The target is a DUF3617 family protein from Sphingomonas, possibly a single domain of it.

Target sequence: MCVGATLVVAATPLPRLAQIPGGLWEVSGIPGQAPVRQCFSTRTITQFEHRGEACPRTVVSQSGDTTVLQYNCPSGGFGRSEVTVITPRSLRIDTQGISRGLPFHFVMQARRIGGCPGY

Starting minibinder: MTVKQAVKILRKLIKKFRKQKRLVRRIKTLIRILQTFPPSMLEYTLNEFFKGQPEAKKEFEKELKLDN

The predicted pose of the binder on its target:
């Protein structure tokens, strides 16, 4: 009888971010783009420039409502995201790094507007 | 190579590539990234940047030789 499935590699525990549910989020502040409405998990929204890829991440620090994480991606590239929880449904994400040879640094606002099947 | 040396060289490249506004903007952003991330990530960060900027890579390597 198996007493506990191993939840290996699923995600690094992130106390504040772990409390933020996945779902339908509206993301604004992306340079040159209108707001985007998509289904996101906390992993994908915090690695926005590499959101189509599972990237290992490390928590750099946690202070109050702000979590700083860094991630490295198998396809190449990396990022650092300072995620501030404004409310349970509202995040400020200051993100920077390199994606496919292009450096990025911008601040986006994310607001949860509903659920998504499977999130 | 140190982060200070890399930034010094990158600023020289900004002057050399002054008329290439997209490249200059990218180099300026790279400098901020180098000053934010741990020094141990210096060479990895430069390698990732240069994958998309081969002309800048050549000039960076040239300036690095001159600076050493």
């Amino acid at each position: 009888m198996c007493v506990g499935a191993t939840l290996v590699v699923a995600a690094t525990p992130l106390p504040r971010l772990a409390q933020i549910p996945g779902g339908l989020w509206e993301v604004s502040g992306i340079p040159g783009q209108a707001p985007v409405r998509q289904c996101f998990s906390t992993r994908t929204i915090t690695q926005f420039e590499h959101r189509g890829e599972a990237c290992p991440r490390t928590v750099v620090s946690q202070s109050g409502d702000t979590t700083v994480l860094q991630y490295n991606c198998p396809s190449g590239g990396f990022g650092r995201s300072e995620v501030t929880v404004i409310t349970p449904r509202s995040l400020r994400i200051d993100t920077q790094g390199i994606s496919r040879g292009l450096p990025f640094h911008f601040v986006m606002q994310a607001r949860r507007i509903g659920g998504c099947p499977g999130y | 190579m140190t982060v200070k040396q890399a930034v010094k060289i990158l600023r020289k490249l900004i002057k050399k590539f002054r008329k290439q506004k997209r490249l200059v903007r990218r180099i300026k952003t790279l400098i901020r990234i180098l000053q934010t991330f741990p020094p141990s990530m210096l060479e990895y960060t430069l390698n990732e940047f240069f994958k998309g900027q081969p002309e800048a890579k050549k000039e960076f390597e040239k300036e690095l030789k001159l600076d050493n």

All structures and outcomes below were computed, not measured, and remain unverified predictions.

## Round 1: I33V

Ile33, on the binder's second helix, lay against the target's Phe78, Gly97 and Pro103. With valine there, the design ranked far worse than the starting sequence, which remained the reference. The model could not place the variant reliably. Valine is one carbon shorter and may have left this nonpolar patch underfilled.

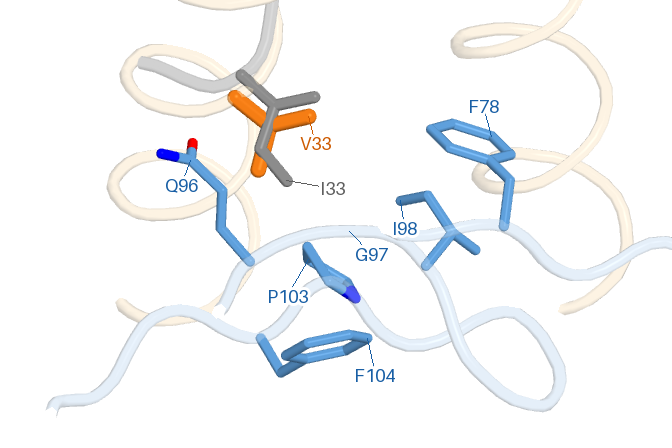
I33V near target Phe78, Gly97 and Pro103, with the old side chain gray, the new one orange and target residues blue. The close-ups each come from a single predicted structure, whose polar contacts are dashed; the discussion ignores those that don't recur across predictions.

## Round 2: Y44F

Tyr44, on the binder's third helix, touched target Phe78 and hydrogen-bonded to the Gly77 backbone. Computed binding went down with phenylalanine. The ring still met Phe78, but the hydrogen bond was gone, and binder Ile33 lost touch with Phe78. This position probably benefits from a polar tip.

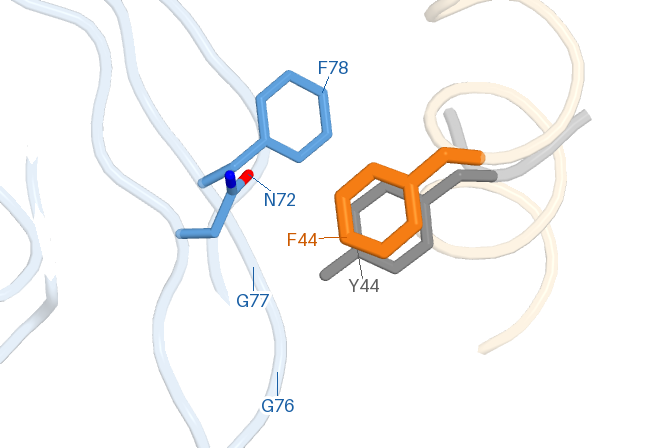
Y44F beside target Gly77 and Phe78.

## Round 3: L30V

Leu30, on the binder's second helix, only grazed target Ile98 and Pro103. The valine variant scored level with the reference and was not kept. Val30 settled against Pro103 while binder Phe37 left target Gly79, small shifts that may have offset each other.

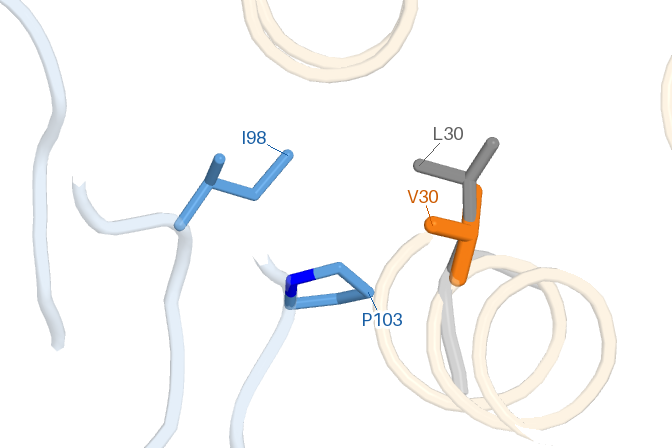
L30V near target Ile98 and Pro103.

## Round 4: Y44K

Lysine replaced binder Tyr44, the residue touching target Phe78 and bonded to the Gly77 backbone. The result was a predicted gain, and this design became the reference. Lys44 kept the Phe78 contact and hydrogen-bonded to target Asn72, although binder Ile33 lost Phe78 and binder Glu48 lost its own bond to Gly77. Lysine plausibly fits because its carbon chain can lie along a ring while its amine reaches a polar partner.

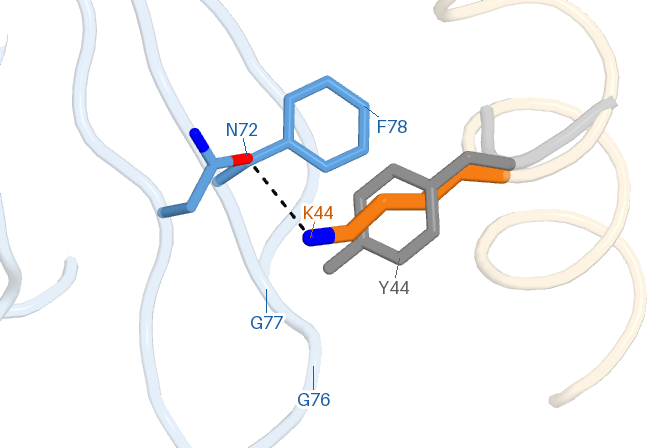
Y44K with target Asn72, Gly77 and Phe78.

## Round 5: F37Y

Phe37, in the loop between the binder's second and third helices, covered target Gln70, Phe78, Gly79, Arg80 and Gln96. Adding a hydroxyl made the design rank worse. Tyr37 formed hydrogen bonds to the backbone of Arg80 and Gln96 but left Gln70 and Gly79, and binder Gln53 lost its bond to the target's Gly101 backbone. The new bonds may not have repaid the cost of burying a hydroxyl.

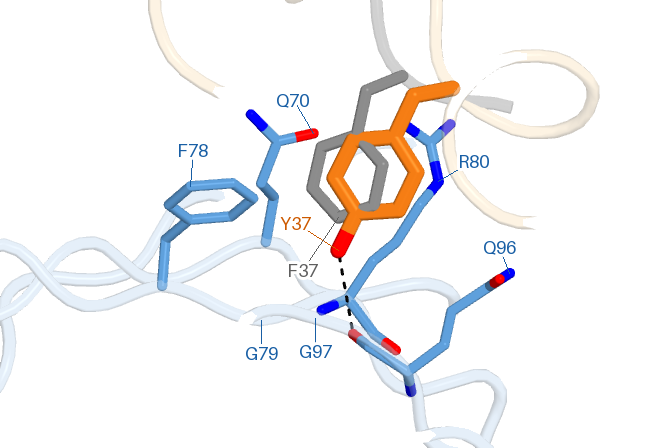
F37Y among target Gln70, Phe78, Arg80 and Gln96.

## Round 6: G52P

Gly52, in the binder's third helix, made only glancing contact with target Gly101. Proline brought a large predicted loss, and no dependable binding arrangement emerged. Proline lacks a backbone amide hydrogen and restricts the chain's angles, so it probably distorted this end of the helix.

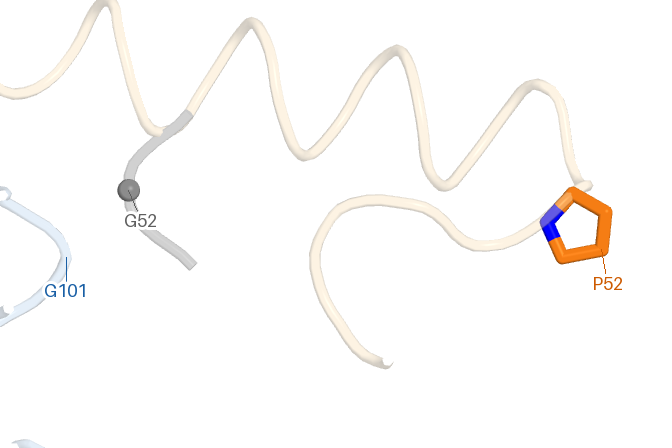
G52P near target Gly101, with the variant laid onto the earlier design's pose.

## Round 7: R32H

Arg32, on the binder's second helix, rested against target His105 and hydrogen-bonded to it. With histidine, computed binding went up, and the change joined Y44K in the reference. His32 made the same contacts, so they do not explain the gain. A shorter side chain may give up less freedom in forming that bond.

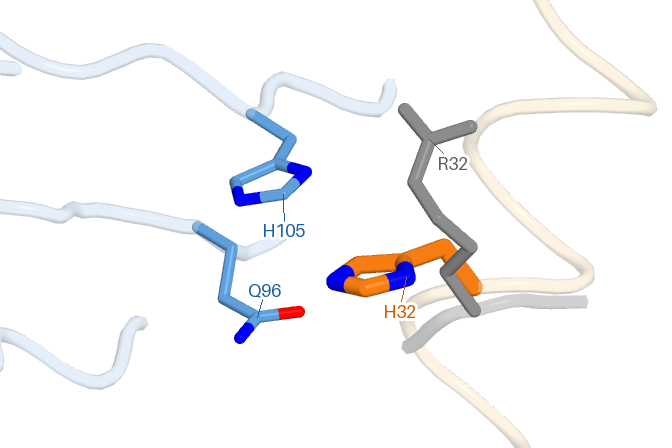
R32H beside target Gln96 and His105.

## Round 8: F37Y

Tyrosine was tried at binder position 37 again, now alongside His32. Phe37 still spanned target Gln70, Phe78, Gly79, Arg80 and Gln96. The variant scored below the reference. Tyr37 again gave up Gln70 and Gly79 and bonded to the backbone of Arg80 and Gln96. The Gln53 bond was not lost this time, which suggests that the penalty arose around the tyrosine itself.

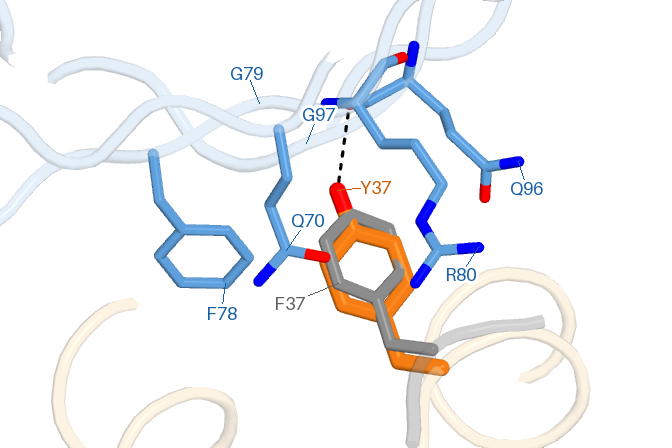
F37Y with target Gln70, Gly79, Arg80 and Gln96.

## Round 9: I33V

Valine returned at binder position 33, where isoleucine now touched target Gly97 and Pro103. Computed binding fell steeply. Val33 held Gly97 but not Pro103, and binder Gln53 lost its bond to target Gly101. Binder Leu30, Thr36 and Phe37 made new contacts with target Pro103, Gln96 and Gly97, respectively, but these apparently could not replace isoleucine's reach.

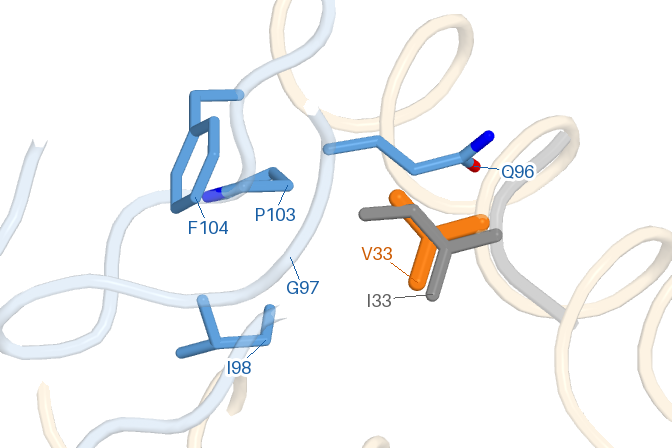
I33V near target Gly97 and Pro103.

## Round 10: T45N

Thr45, on the binder's third helix, sat against target Phe78. The asparagine variant ranked far worse. Asn45 still touched Phe78, but the interface shifted around it. Binder Thr29, Thr36 and Met41 lost target Phe104, Gln96 and Phe78, respectively, while binder Leu30 reached Ile98 and binder Ile33 and Pro39 reached Phe78. A polar amide was probably a poor partner for this hydrophobic surface.

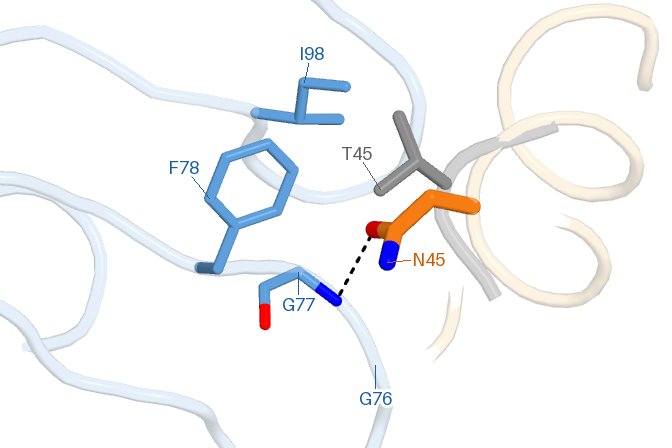
T45N near target Phe78 and Ile98, with the old binder laid onto the new pose.

## Round 11: I33L

Binder Ile33, in contact with target Gly97 and Pro103, became its isomer leucine. The design scored far below the reference. Leu33 lay along Gln96, Gly97 and Ile98 and missed Pro103. Since the two side chains are the same size, the position of the branch seems to matter.

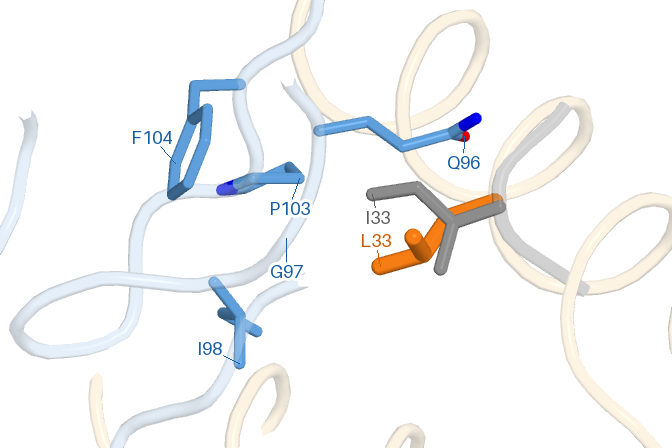
I33L with target Gln96, Gly97, Ile98 and Pro103.

## Round 12: H32D

Aspartate replaced binder His32, which leaned on target His105 and hydrogen-bonded to it. Computed binding was essentially unchanged, and histidine stayed. Asp32 kept the hydrogen bond without the packing contact, suggesting that a short polar partner for His105 is enough here.

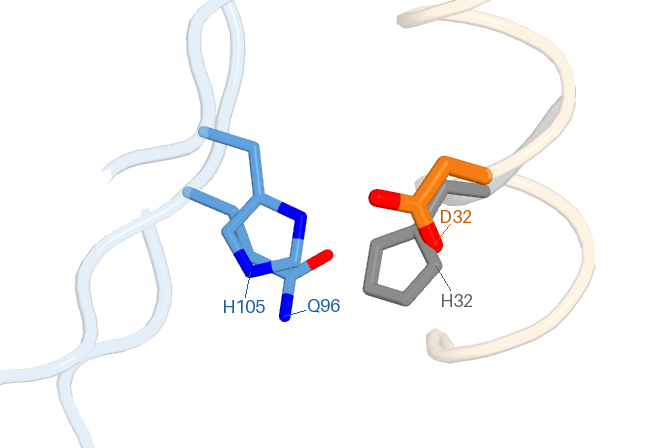
H32D beside target Gln96 and His105.

## Round 13: F37I

Binder Phe37, spread over target Gln70, Phe78, Gly79, Arg80 and Gln96, became isoleucine. The predicted loss was large. Ile37 merely brushed Phe78, binder Glu48 lost Phe78, and binder Gln53 lost its bond to Gly101. Binder Thr36 switched from packing to hydrogen bonding with Gln96, and binder Thr45 reached Ile98. Isoleucine's bulk close to the backbone may have strained the loop.

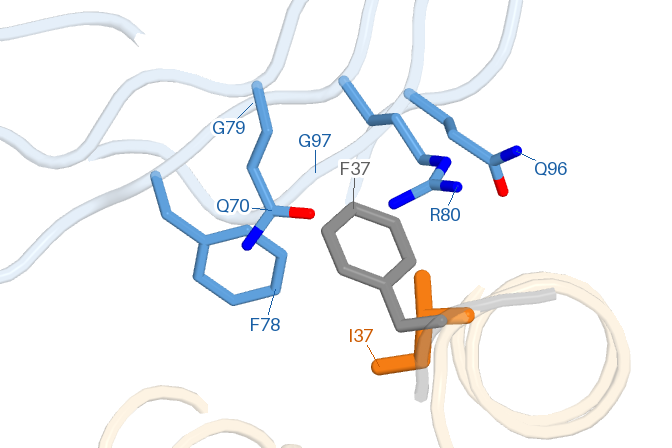
F37I among target Phe78, Arg80 and Gln96.

## Round 14: T29Y

Thr29, on the binder's second helix, met target Pro103 and Phe104. With tyrosine, computed binding dropped sharply. Tyr29 touched the same residues, but binder Ile33, a turn along the helix, lost Pro103. The large ring may have propped the helix away from the target.

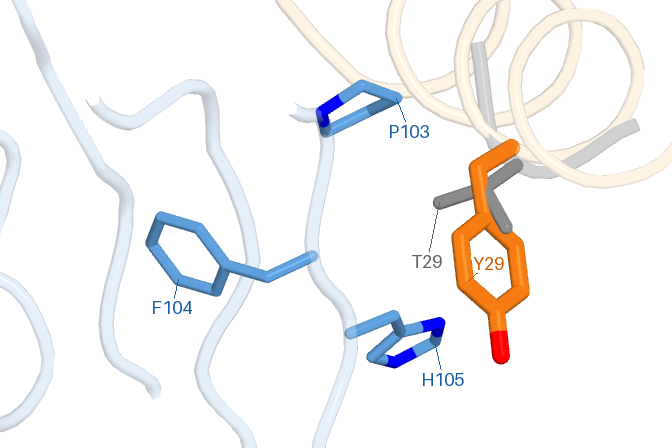
T29Y beside target Pro103, Phe104 and His105.

## Round 15: I33M

Flexible, unbranched methionine took the place of binder Ile33, which touched target Gly97 and Pro103. This variant ranked far worse. Met33 reached Phe78, Gly97 and Ile98 but, like valine and leucine, missed Pro103. That shared loss suggests isoleucine's shape is what bridges Gly97 and Pro103.

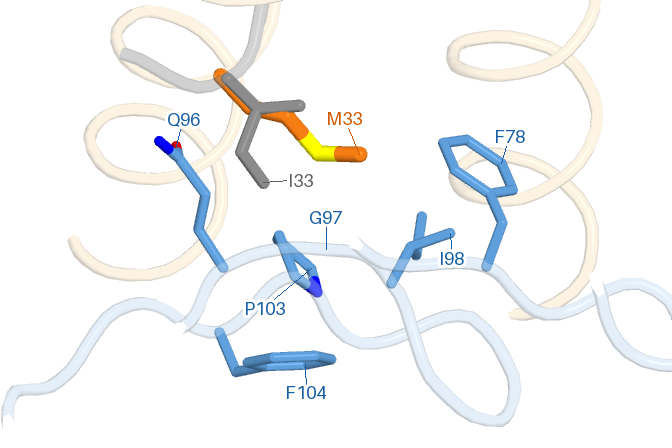
I33M with target Phe78, Gly97, Ile98 and Pro103.

## Round 16: F37E

Glutamate replaced the binder's Phe37 ring over target Gln70, Phe78, Gly79, Arg80 and Gln96. The design ranked about even with the reference and was set aside. Glu37 only skimmed Phe78 and Gln96, and binder Gln53 lost its bond to Gly101. However, binder His32 and Thr36 now hydrogen-bonded to Gln96 and binder Ile33 touched it, which may have compensated.

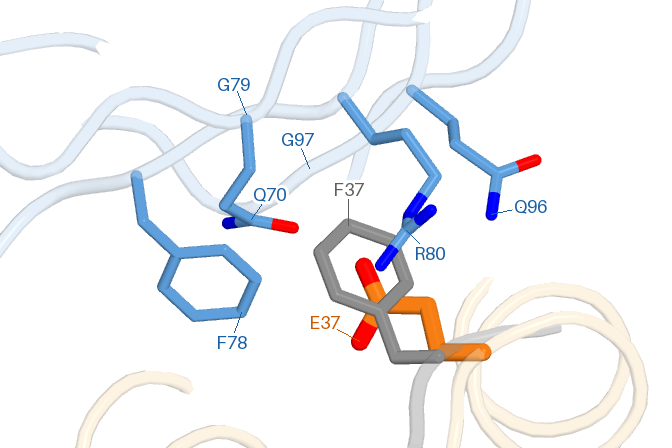
F37E near target Phe78, Arg80 and Gln96.

## Round 17: F37S

Binder Phe37, with the same broad footprint from target Gln70 to Gln96, was cut down to serine. There was no clear predicted gain or loss, and phenylalanine stayed. Ser37 hardly reached Gln96, which again bonded to binder His32 and Thr36 and touched Ile33. The ring therefore seems dispensable when its neighbours take up Gln96.

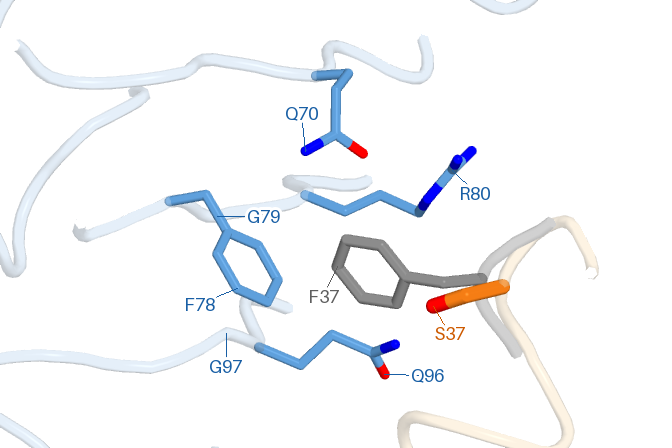
F37S near target Phe78, Arg80 and Gln96.

## Round 18: T45I

Binder Thr45, against target Phe78, became isoleucine. The design scored above the reference, and the change was kept. Ile45 touched Phe78 just as threonine had. It keeps threonine's branching without the hydroxyl, so a more hydrophobic match to the ring is the likely reason, consistent with the loss seen for asparagine.

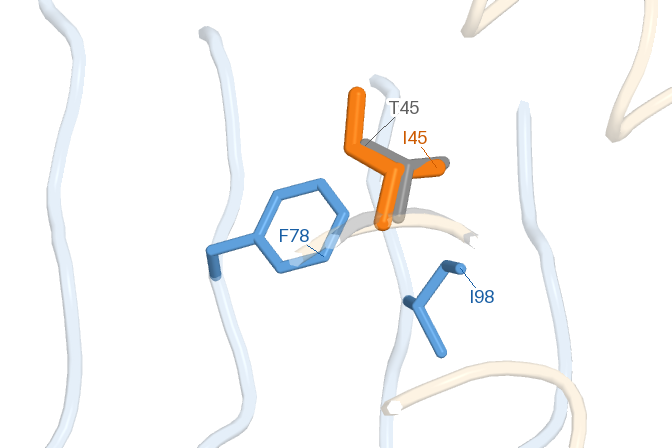
T45I beside target Phe78 and Ile98.

## What the predictions favor

The best design carried R32H, Y44K and T45I. It ranked far better than the start, and its interface was modelled with confidence.

Final sequence: MTVKQAVKILRKLIKKFRKQKRLVRRIKTLIHILQTFPPSMLEKILNEFFKGQPEAKKEFEKELKLDN

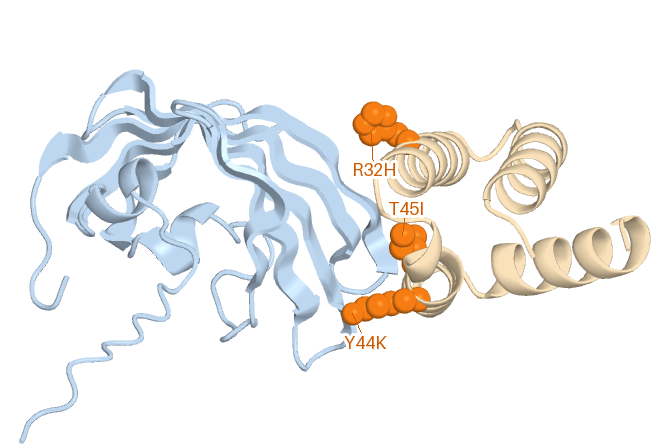
The final complex, with the target pale blue, the binder pale orange and side chains that differ from the start as orange spheres.

The predictions favor a binder that covers two nonpolar sites on the target's strands. Target Phe78 is surrounded by binder Phe37, Met41, Lys44, Ile45 and Glu48. Here position 45 does best with a hydrophobic side chain, and position 44 with a long one ending in a polar group, although the Lys44 bond to Asn72 was absent from the final model.

Target Pro103 is met by binder Arg26, Thr29, Ile33 and Phe49. Position 33 favors isoleucine specifically, and position 29 favors threonine over a bulky ring. Nearby, position 32 suits a short hydrogen-bonding partner for target His105, either histidine or aspartate. Position 37 accepts phenylalanine, glutamate or serine, and position 30 tolerates valine.

The changes to avoid are valine, leucine or methionine at 33, tyrosine at 29, tyrosine or isoleucine at 37, phenylalanine at 44, asparagine at 45 and proline at 52.